# Reading side-chain swaps in an antibody against a YlxR domain protein

The starting design is an antibody Fv, modelled with its heavy CDR-H3 and all three light-chain CDR loops against a YlxR domain-containing protein from Actinomycetes.

Target: MRTCVGCRQCRPAAELVRLVADTGVNPPVVVIDHRKTMSGRGAWLHPDPECLGLAVQRKAFVRAFRIGGLTVDSDLLMREIESVATQRGRHKPATEEQVAEDMSTP

Starting design: VH: QVQLVQSGAEVKKPGSSVKVSCKASGYTFDRSAISWVRQAPGQGLEWIGGIIIYYDTINYNAKFQGRVTITVDKSTTTAYMELSSLRSEDTAVYFCARYRFYFLSGAMAVWGQGTTVTVSS VL: DIQMTQSPSSLSASVGDRVTITCKASQSVVFLLAWYQQKPGKAPKFLIYAASRLYSGVPDRFSGSGSGTDFTLTISSLQPEDFATYFCQQTLDLPSTFGQGTKLEIK

In silico complex, binder last:
Amino acid sequence: MRTCVGCRQCRPAAELVRLVADTGVNPPVVVIDHRKTMSGRGAWLHPDPECLGLAVQRKAFVRAFRIGGLTVDSDLLMREIESVATQRGRHKPATEEQVAEDMSTP
Amino acid sequence: QVQLVQSGAEVKKPGSSVKVSCKASGYTFDRSAISWVRQAPGQGLEWIGGIIIYYDTINYNAKFQGRVTITVDKSTTTAYMELSSLRSEDTAVYFCARYRFYFLSGAMAVWGQGTTVTVSS
Amino acid sequence: DIQMTQSPSSLSASVGDRVTITCKASQSVVFLLAWYQQKPGKAPKFLIYAASRLYSGVPDRFSGSGSGTDFTLTISSLQPEDFATYFCQQTLDLPSTFGQGTKLEIK
């Protein structure tokens, strides 16, 4: 279970994308870790346009990675997130109600 | 087939309270969020408040703070909005709506049919 | 609170016309903006979220654009069923706020 940094709901990691700071470029940039194998601090986000907008407004990536000069390319991330959403959710076009599920069991 | 069916029209006197119900159909009620919005005659839409049902997270528009209470009965999949100390300017159609997602500032995908509340002496 | 201002307040158009409605926010809402259609006596009908994303089942003659403070809803070829009042909503911050509406009438 991971918490989306946009909407703050807790969901299975498979439903989210992992974002990391690529410090190999200057200035550092937020990128999607498609294989979930990149080292460093990760942030988790629903592949949903509104979650990206909330995360950008809240400066969630700056807060999560704590890296000075961090660059967030919202247009690029939006395109990549929409690509992931299309790939995963082609059979889920109707009302997209995604509420947090607590993984704890009674 | 998500549906929201609201209680019927009400006529109220100033100073009284009204409680509007919103019956949801669908198995995802507990995993959703519900908004309440009103529309005065010939006017625009005004957000009253909302609830994320699973976490019981509630926010109200400060304009209504102290006069509005949003509650939920999960066993009947019904949301409620109660507005107290009614005034003539509270005359409006009151809508419940299901958020597209589950943050309370968000877009509202499915709407109830509305409940007309008339406040008059 | 973030104030949303629509223009025009009303307009007349003919079937087949291209129609553009604008919505301006008092401060940046990034791209967190929704559009609704409302016919008299009915609840609003959801059209667009995140400024440009079409909700499921909405005809593709509807499109949205913009970011920051300035947004547009475009109907590329107006149909008889499109005569209604249209509202924008900023979806960034509480309290959620709506534009005052744009009434689209048949000419």

Every structure and outcome here comes from computation, not from a laboratory measurement. Residues are numbered sequentially along each chain.

Heavy R100 forms salt bridges with target D48, E50 and E96, while heavy F101, Y102 and F103 lay their rings against the target nearby. Light V30, F31 and L32 cover the target helix running from P49 to R58, and light R53 pairs with target E82. Each design is compared with the parent sequence, meaning the best one so far.

## Design 1: heavy Y54K and R98N

Problem: Neither heavy Y54 in CDR-H2 nor heavy R98 in CDR-H3 steadily touches the target. Do Y54K and R98N together improve predicted binding?

Solution: It appears not; predicted binding worsens greatly, and both swaps are dropped. The variant cannot be placed reliably on the target, and neither swap can be blamed individually.

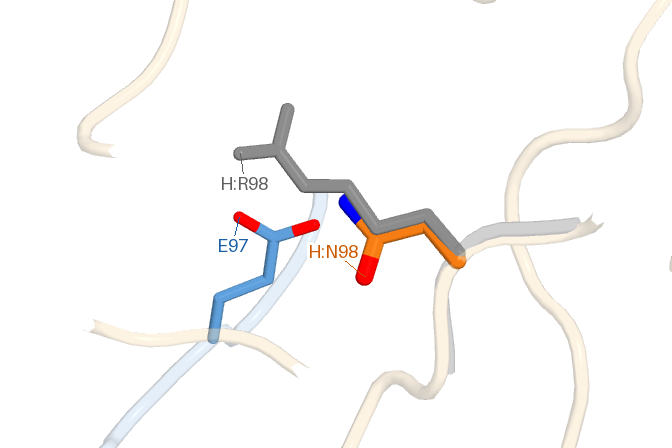
Heavy R98N is laid onto the parent pose near target E97, with the old side chain gray, the new one orange and the target blue. These views use one predicted model apiece and draw its polar contacts as dashes; the discussion ignores those that don't recur across predictions.

## Design 2: heavy R31K

Problem: Heavy R31 in CDR-H1 has no lasting target contact. Is R31K an upgrade?

Solution: No, it is a predicted sideways move, so the parent sequence stays. Lysine keeps the positive charge and likewise finds no steady partner.

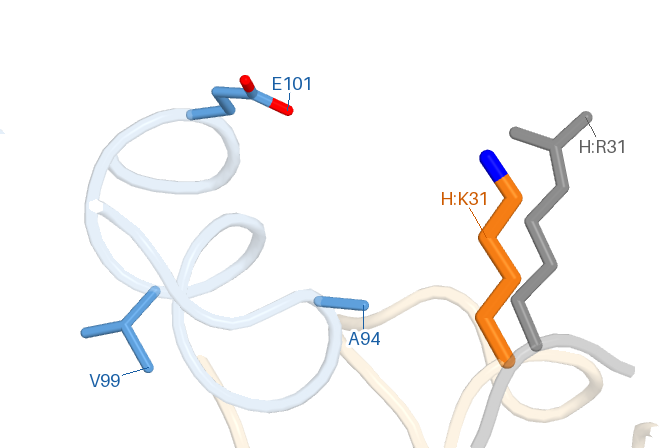
Heavy R31K is shown with target A94, V99 and E101.

## Design 3: heavy F101R

Problem: Heavy F101 in CDR-H3 rests against target C7, H46 and C51. Does F101R help, hurt or make no difference?

Solution: It helps predicted binding and joins the parent sequence. The antibody repositions, and arginine lies against target D48, forming a salt bridge. A positive charge probably suits this acidic spot better than a neutral ring.

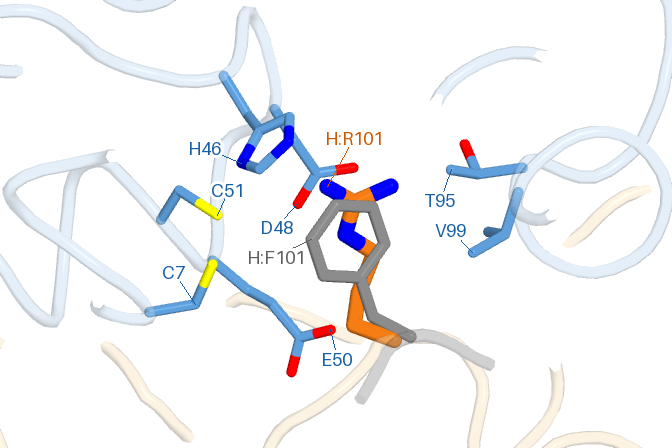
Heavy F101R is shown with target C7, H46, D48 and C51.

## Design 4: heavy F103Y

Problem: Heavy F103 in CDR-H3 leans on target E50 and L54. True or false: with F103Y, predicted binding falls below that of the parent sequence.

Solution: False; it is expected to bind about as well, and F103 stays. Tyrosine keeps both contacts and hydrogen-bonds to target E50, but heavy Y55 leaves target Q9 as the pose adjusts. Gain and loss may cancel.

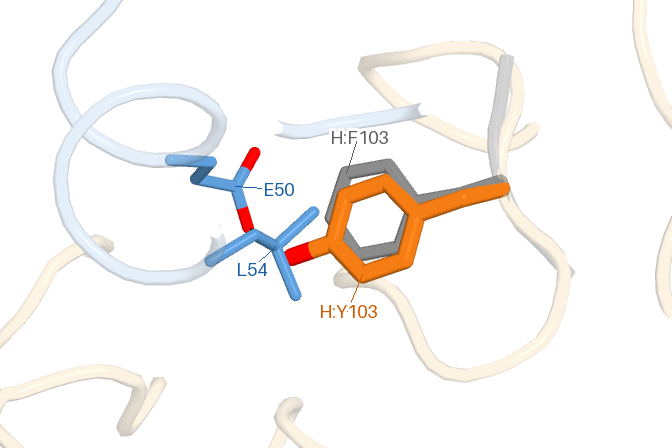
Heavy F103Y is shown with target E50 and L54.

## Design 5: heavy R100L

Problem: Heavy R100 in CDR-H3 forms salt bridges with target D48 and E50. Is the R100L variant predicted to bind worse than the parent sequence?

Solution: Yes, far worse, and it is discarded. Leucine only grazes target E50. In the altered pose, heavy Y55 hydrogen-bonds to the backbone of target C10, but this apparently cannot replace the lost charge pairing.

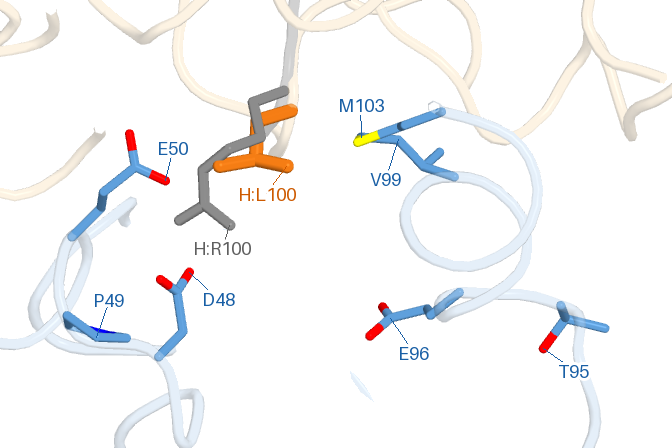
Heavy R100L is shown with target D48, P49 and E50.

## Design 6: heavy R98Y

Problem: Heavy R98, at the base of CDR-H3, holds no steady target contact. Does R98Y give better affinity?

Solution: No, predicted affinity is much poorer, so R98 remains. Tyrosine finds no partner either, the antibody moves, and light Y49 loses touch with target E50. The ring may disturb the loop's support, though direct contacts do not explain the drop.

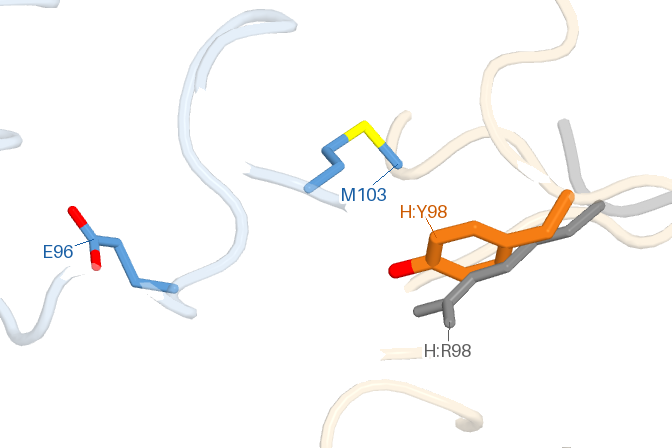
Heavy R98Y is shown with target E96 and M103.

## Design 7: heavy R98I

Problem: The same heavy R98, without a target partner, now becomes isoleucine. Is the binder improved by R98I?

Solution: It appears not; predicted binding hardly changes, and the parent sequence stands. Isoleucine meets target M103 in an adjusted pose. Positive charge thus seems dispensable here, and side-chain shape may matter more.

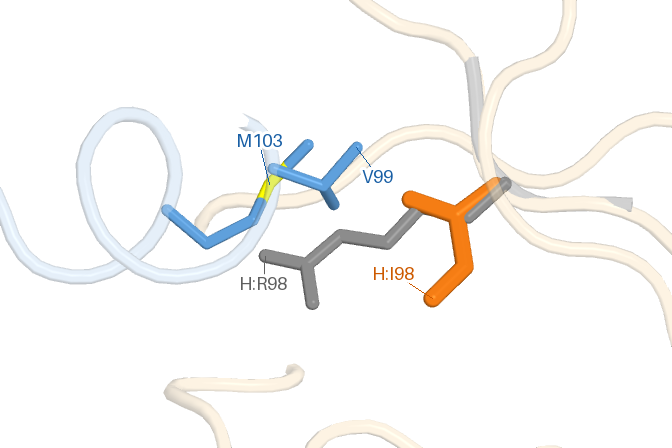
Heavy R98I is shown with target V99 and M103, with the parent laid onto the new pose.

## Design 8: heavy R100S and light F31Y

Problem: Heavy R100 pairs with target D48 and E50, while light F31 in CDR-L1 sits against target L52, G53 and M78. Is heavy R100S with light F31Y an upgrade?

Solution: No, it is a steep predicted downgrade, and neither swap is kept. No dependable pose emerges. Losing the arginine's charge is a plausible cause, given design 5, but the two effects are not separated.

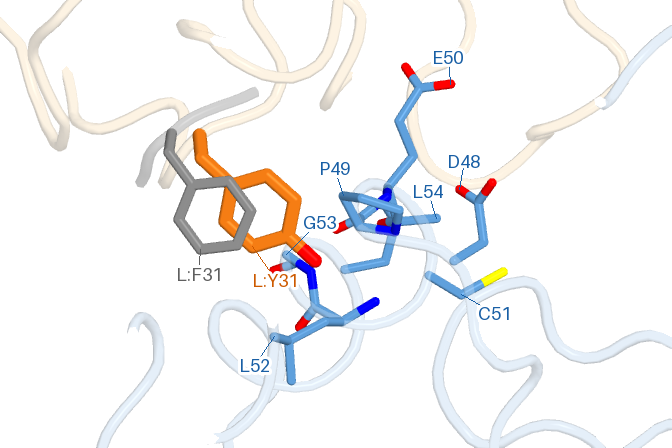
Light F31Y is laid onto the parent pose beside target residues D48 through L54.

## Design 9: heavy R100H

Problem: Histidine replaces heavy R100, the partner of target D48 and E50. Is R100H helpful, harmful or neutral?

Solution: It badly harms predicted binding, so arginine stays. The resulting pose is too uncertain to read. Histidine is shorter and mostly uncharged at neutral pH, so it probably cannot bridge these acids.

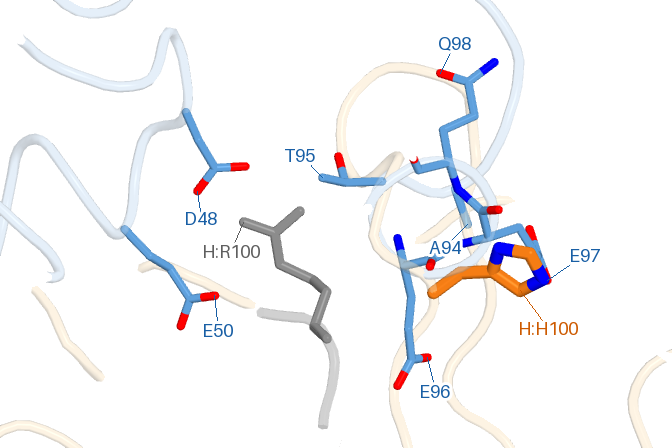
Heavy R100H is laid onto the parent pose near target D48, E50 and E96.

## Design 10: heavy Y99R and Y102D

Problem: In CDR-H3, heavy Y99 has no consistent target contact, while heavy Y102 rests on target Q9. True or false: with Y99R and Y102D, predicted binding falls short of the parent sequence.

Solution: True, by a wide margin, and both are dropped. Neither new residue steadily engages the target, and light Y49 loses target P49 as the antibody moves. Trading a contacting ring for an acid near an acidic surface may be costly, but either swap could contribute.

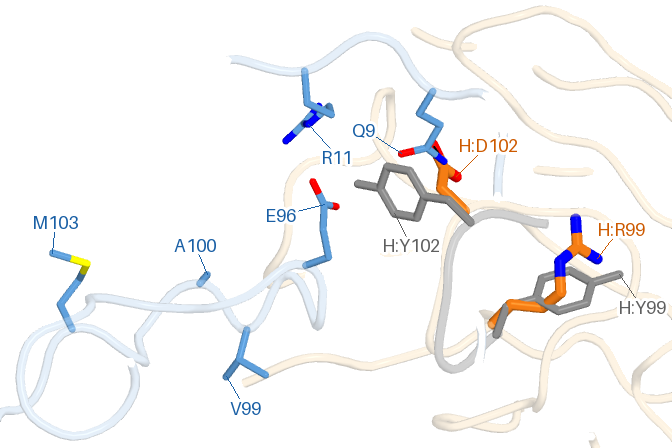
Heavy Y99R and Y102D are shown with target Q9, R11, E96 and M103.

## Design 11: light Y55F

Problem: Light Y55 in CDR-L2 makes no stable target contact. Is the Y55F variant expected to bind worse than the parent sequence?

Solution: No, the predictions are comparable, and the swap is not kept. The pose changes, but phenylalanine also lacks a partner, suggesting that the hydroxyl contributes little.

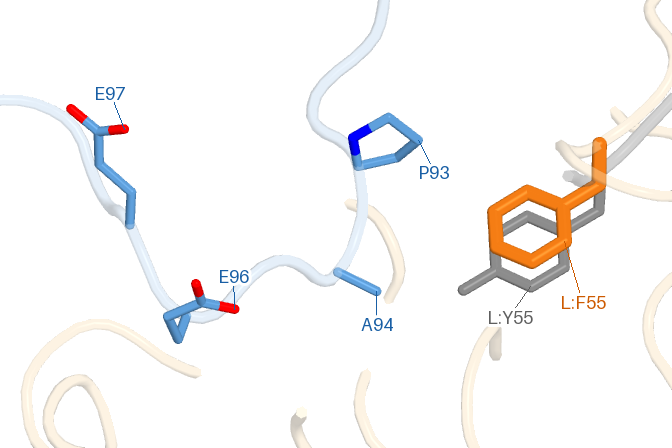
Light Y55F is shown with target P93, A94, E96 and E97.

## Design 12: heavy R101Y

Problem: Heavy R101 lies against target D48 in a salt bridge. Does R101Y give better affinity?

Solution: No, predicted affinity is poorer, so R101 stays. Tyrosine touches target H46, D48 and C51. The rearranged complex also brings heavy F103 against target C7 and adds hydrogen bonds from heavy Y55 to the target C10 backbone and from light T91 to target E50. Even so, charge pairing seems worth more, as in design 3.

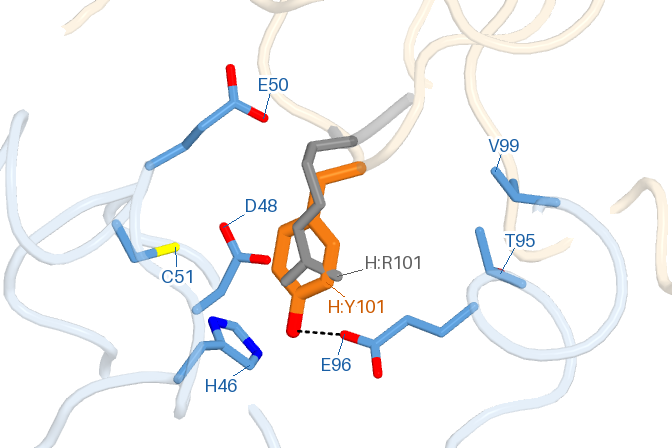
Heavy R101Y is shown with target H46, D48 and C51.

## Design 13: heavy T28M

Problem: In the current parent sequence, heavy T28 in CDR-H1 has no steady target partner. Is the binder improved by T28M?

Solution: It appears not; predicted binding is about the same, and threonine stays. Methionine's extra length brings no lasting contact.

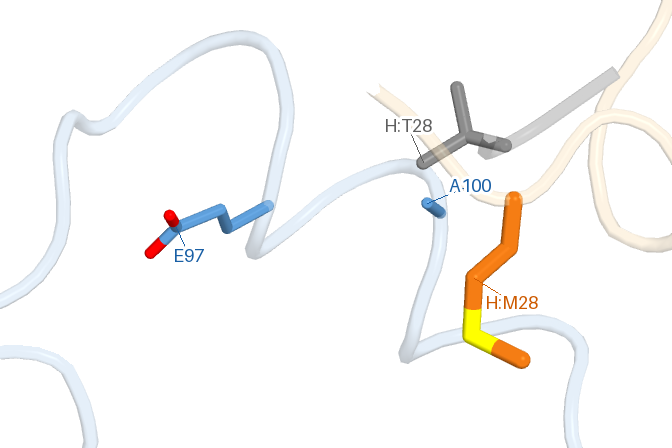
Heavy T28M is shown with target E97 and A100.

## Design 14: light F31W and Y55H

Problem: Light F31 touches target L52, G53 and M78, while light Y55 has no steady contact. Are F31W and Y55H together an upgrade?

Solution: Yes, they are a predicted upgrade, and both enter the parent sequence. Tryptophan keeps the old contacts, reaches target S74 and hydrogen-bonds to the backbone of target P49. As the antibody resettles, light A50 also meets target P49, while light H55 finds no partner. The larger ring and its NH donor offer a likely explanation, although neither swap is tested alone.

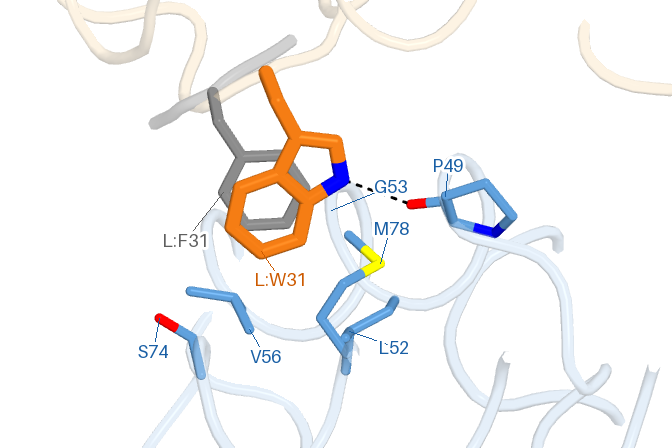
Light F31W is shown with target P49, L52, G53, S74 and M78.

## Design 15: heavy A107H

Problem: Heavy A107 in CDR-H3 just brushes target E50. Does A107H help, hurt or make no difference?

Solution: It hurts predicted binding severely and is discarded. Histidine hydrogen-bonds to target E50, but the pose changes and heavy R100 loses its salt bridges to target D48 and E50. The larger side chain probably crowds out a more valuable interaction.

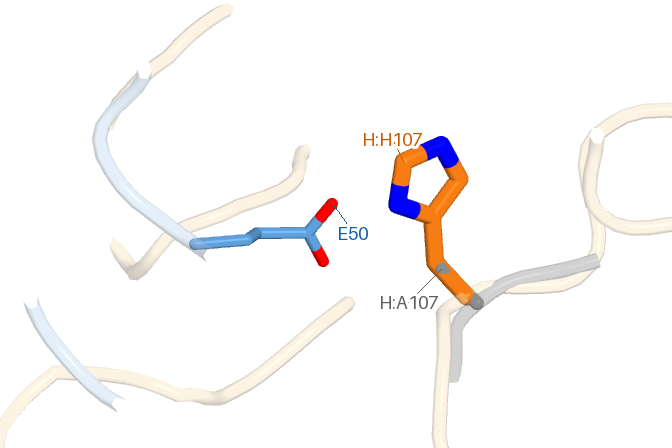
Heavy A107H is shown with target E50.

## Design 16: heavy T28R

Problem: Heavy T28 now rests against target D102. True or false: with T28R, predicted binding drops below that of the parent sequence.

Solution: False; it is expected to bind about as well, and the parent sequence stands. Arginine makes no steady contact despite the nearby acids, so this position seems to contribute little.

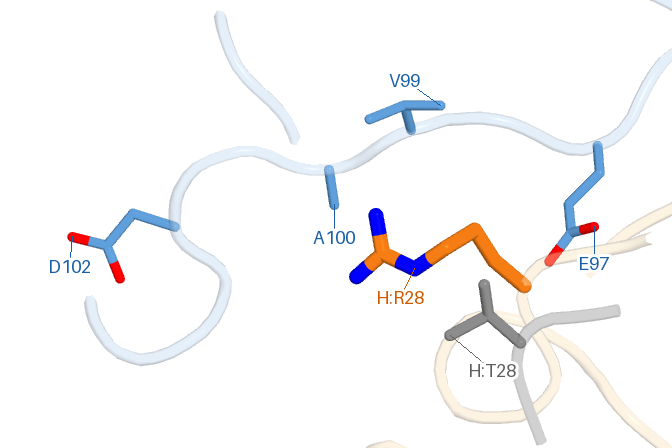
Heavy T28R is shown with target E97, V99, A100 and D102.

## Design 17: light W31Y

Problem: Light W31 hydrogen-bonds to the target P49 backbone and touches target L52, G53, S74 and M78. How does the W31Y variant compare with the parent sequence?

Solution: It is predicted to bind worse, so tryptophan stays. In a changed pose, tyrosine hydrogen-bonds to the backbone of target P49 and G53 and touches both residues and M78, while light R53 settles against target E82. Tyrosine misses target L52 and S74, however, suggesting that broad coverage outweighs added hydrogen bonding.

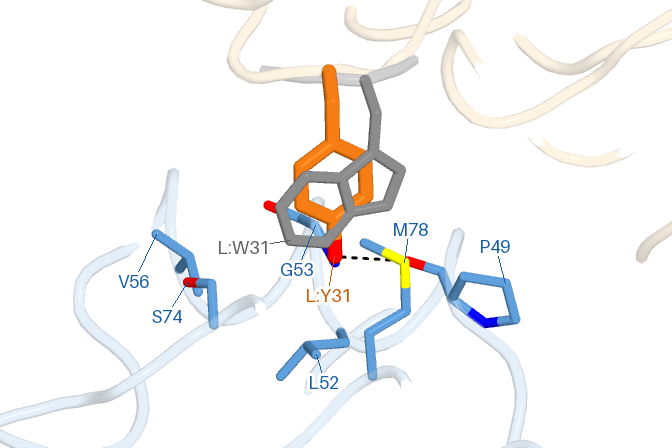
Light W31Y is shown with target P49, L52, G53, S74 and M78.

## What this target wants

The best sequence is design 14, which carries heavy F101R, light F31W and light Y55H. It is predicted to bind far better than the start, with moderate confidence in its modelled interface.

Final design: VH: QVQLVQSGAEVKKPGSSVKVSCKASGYTFDRSAISWVRQAPGQGLEWIGGIIIYYDTINYNAKFQGRVTITVDKSTTTAYMELSSLRSEDTAVYFCARYRRYFLSGAMAVWGQGTTVTVSS VL: DIQMTQSPSSLSASVGDRVTITCKASQSVVWLLAWYQQKPGKAPKFLIYAASRLHSGVPDRFSGSGSGTDFTLTISSLQPEDFATYFCQQTLDLPSTFGQGTKLEIK

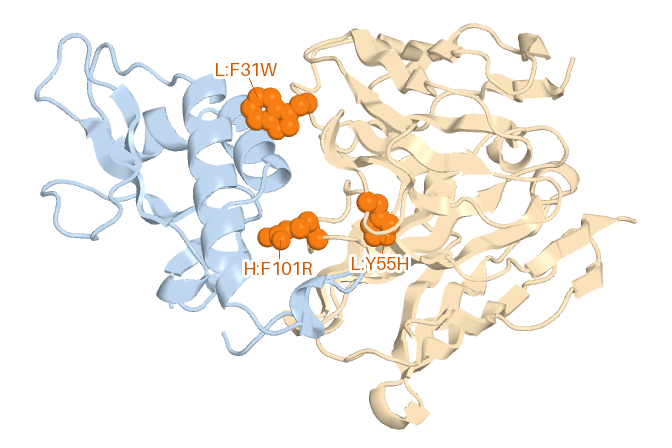
The final complex shows the target in pale blue and the binder in pale orange, with heavy F101R, light F31W and light Y55H as orange spheres.

The predictions favor arginines at heavy 100 and 101, the first pairing with target D48 and E50, the second with D48 and H46. Beside them, heavy Y102 covers target Q9, and either phenylalanine or tyrosine serves at heavy 103 against target E50 and L54. At light 31, they favor tryptophan over tyrosine, spanning target L52, G53, S74 and M78 while bonding to the P49 backbone. Light V30, L32, Y49, A50, R53 and L92 complete the light-chain contact surface, though no swaps test them.

The predictions argue against replacing either interface arginine or crowding the site from heavy 107, where alanine fares much better than histidine. They also caution against tyrosine at heavy 98 and against combining heavy Y99R with Y102D. The swaps tried at heavy 28 and 31 change little. Above all, they favor preserving the salt bridges to target D48 and E50 over trading them for new hydrogen bonds.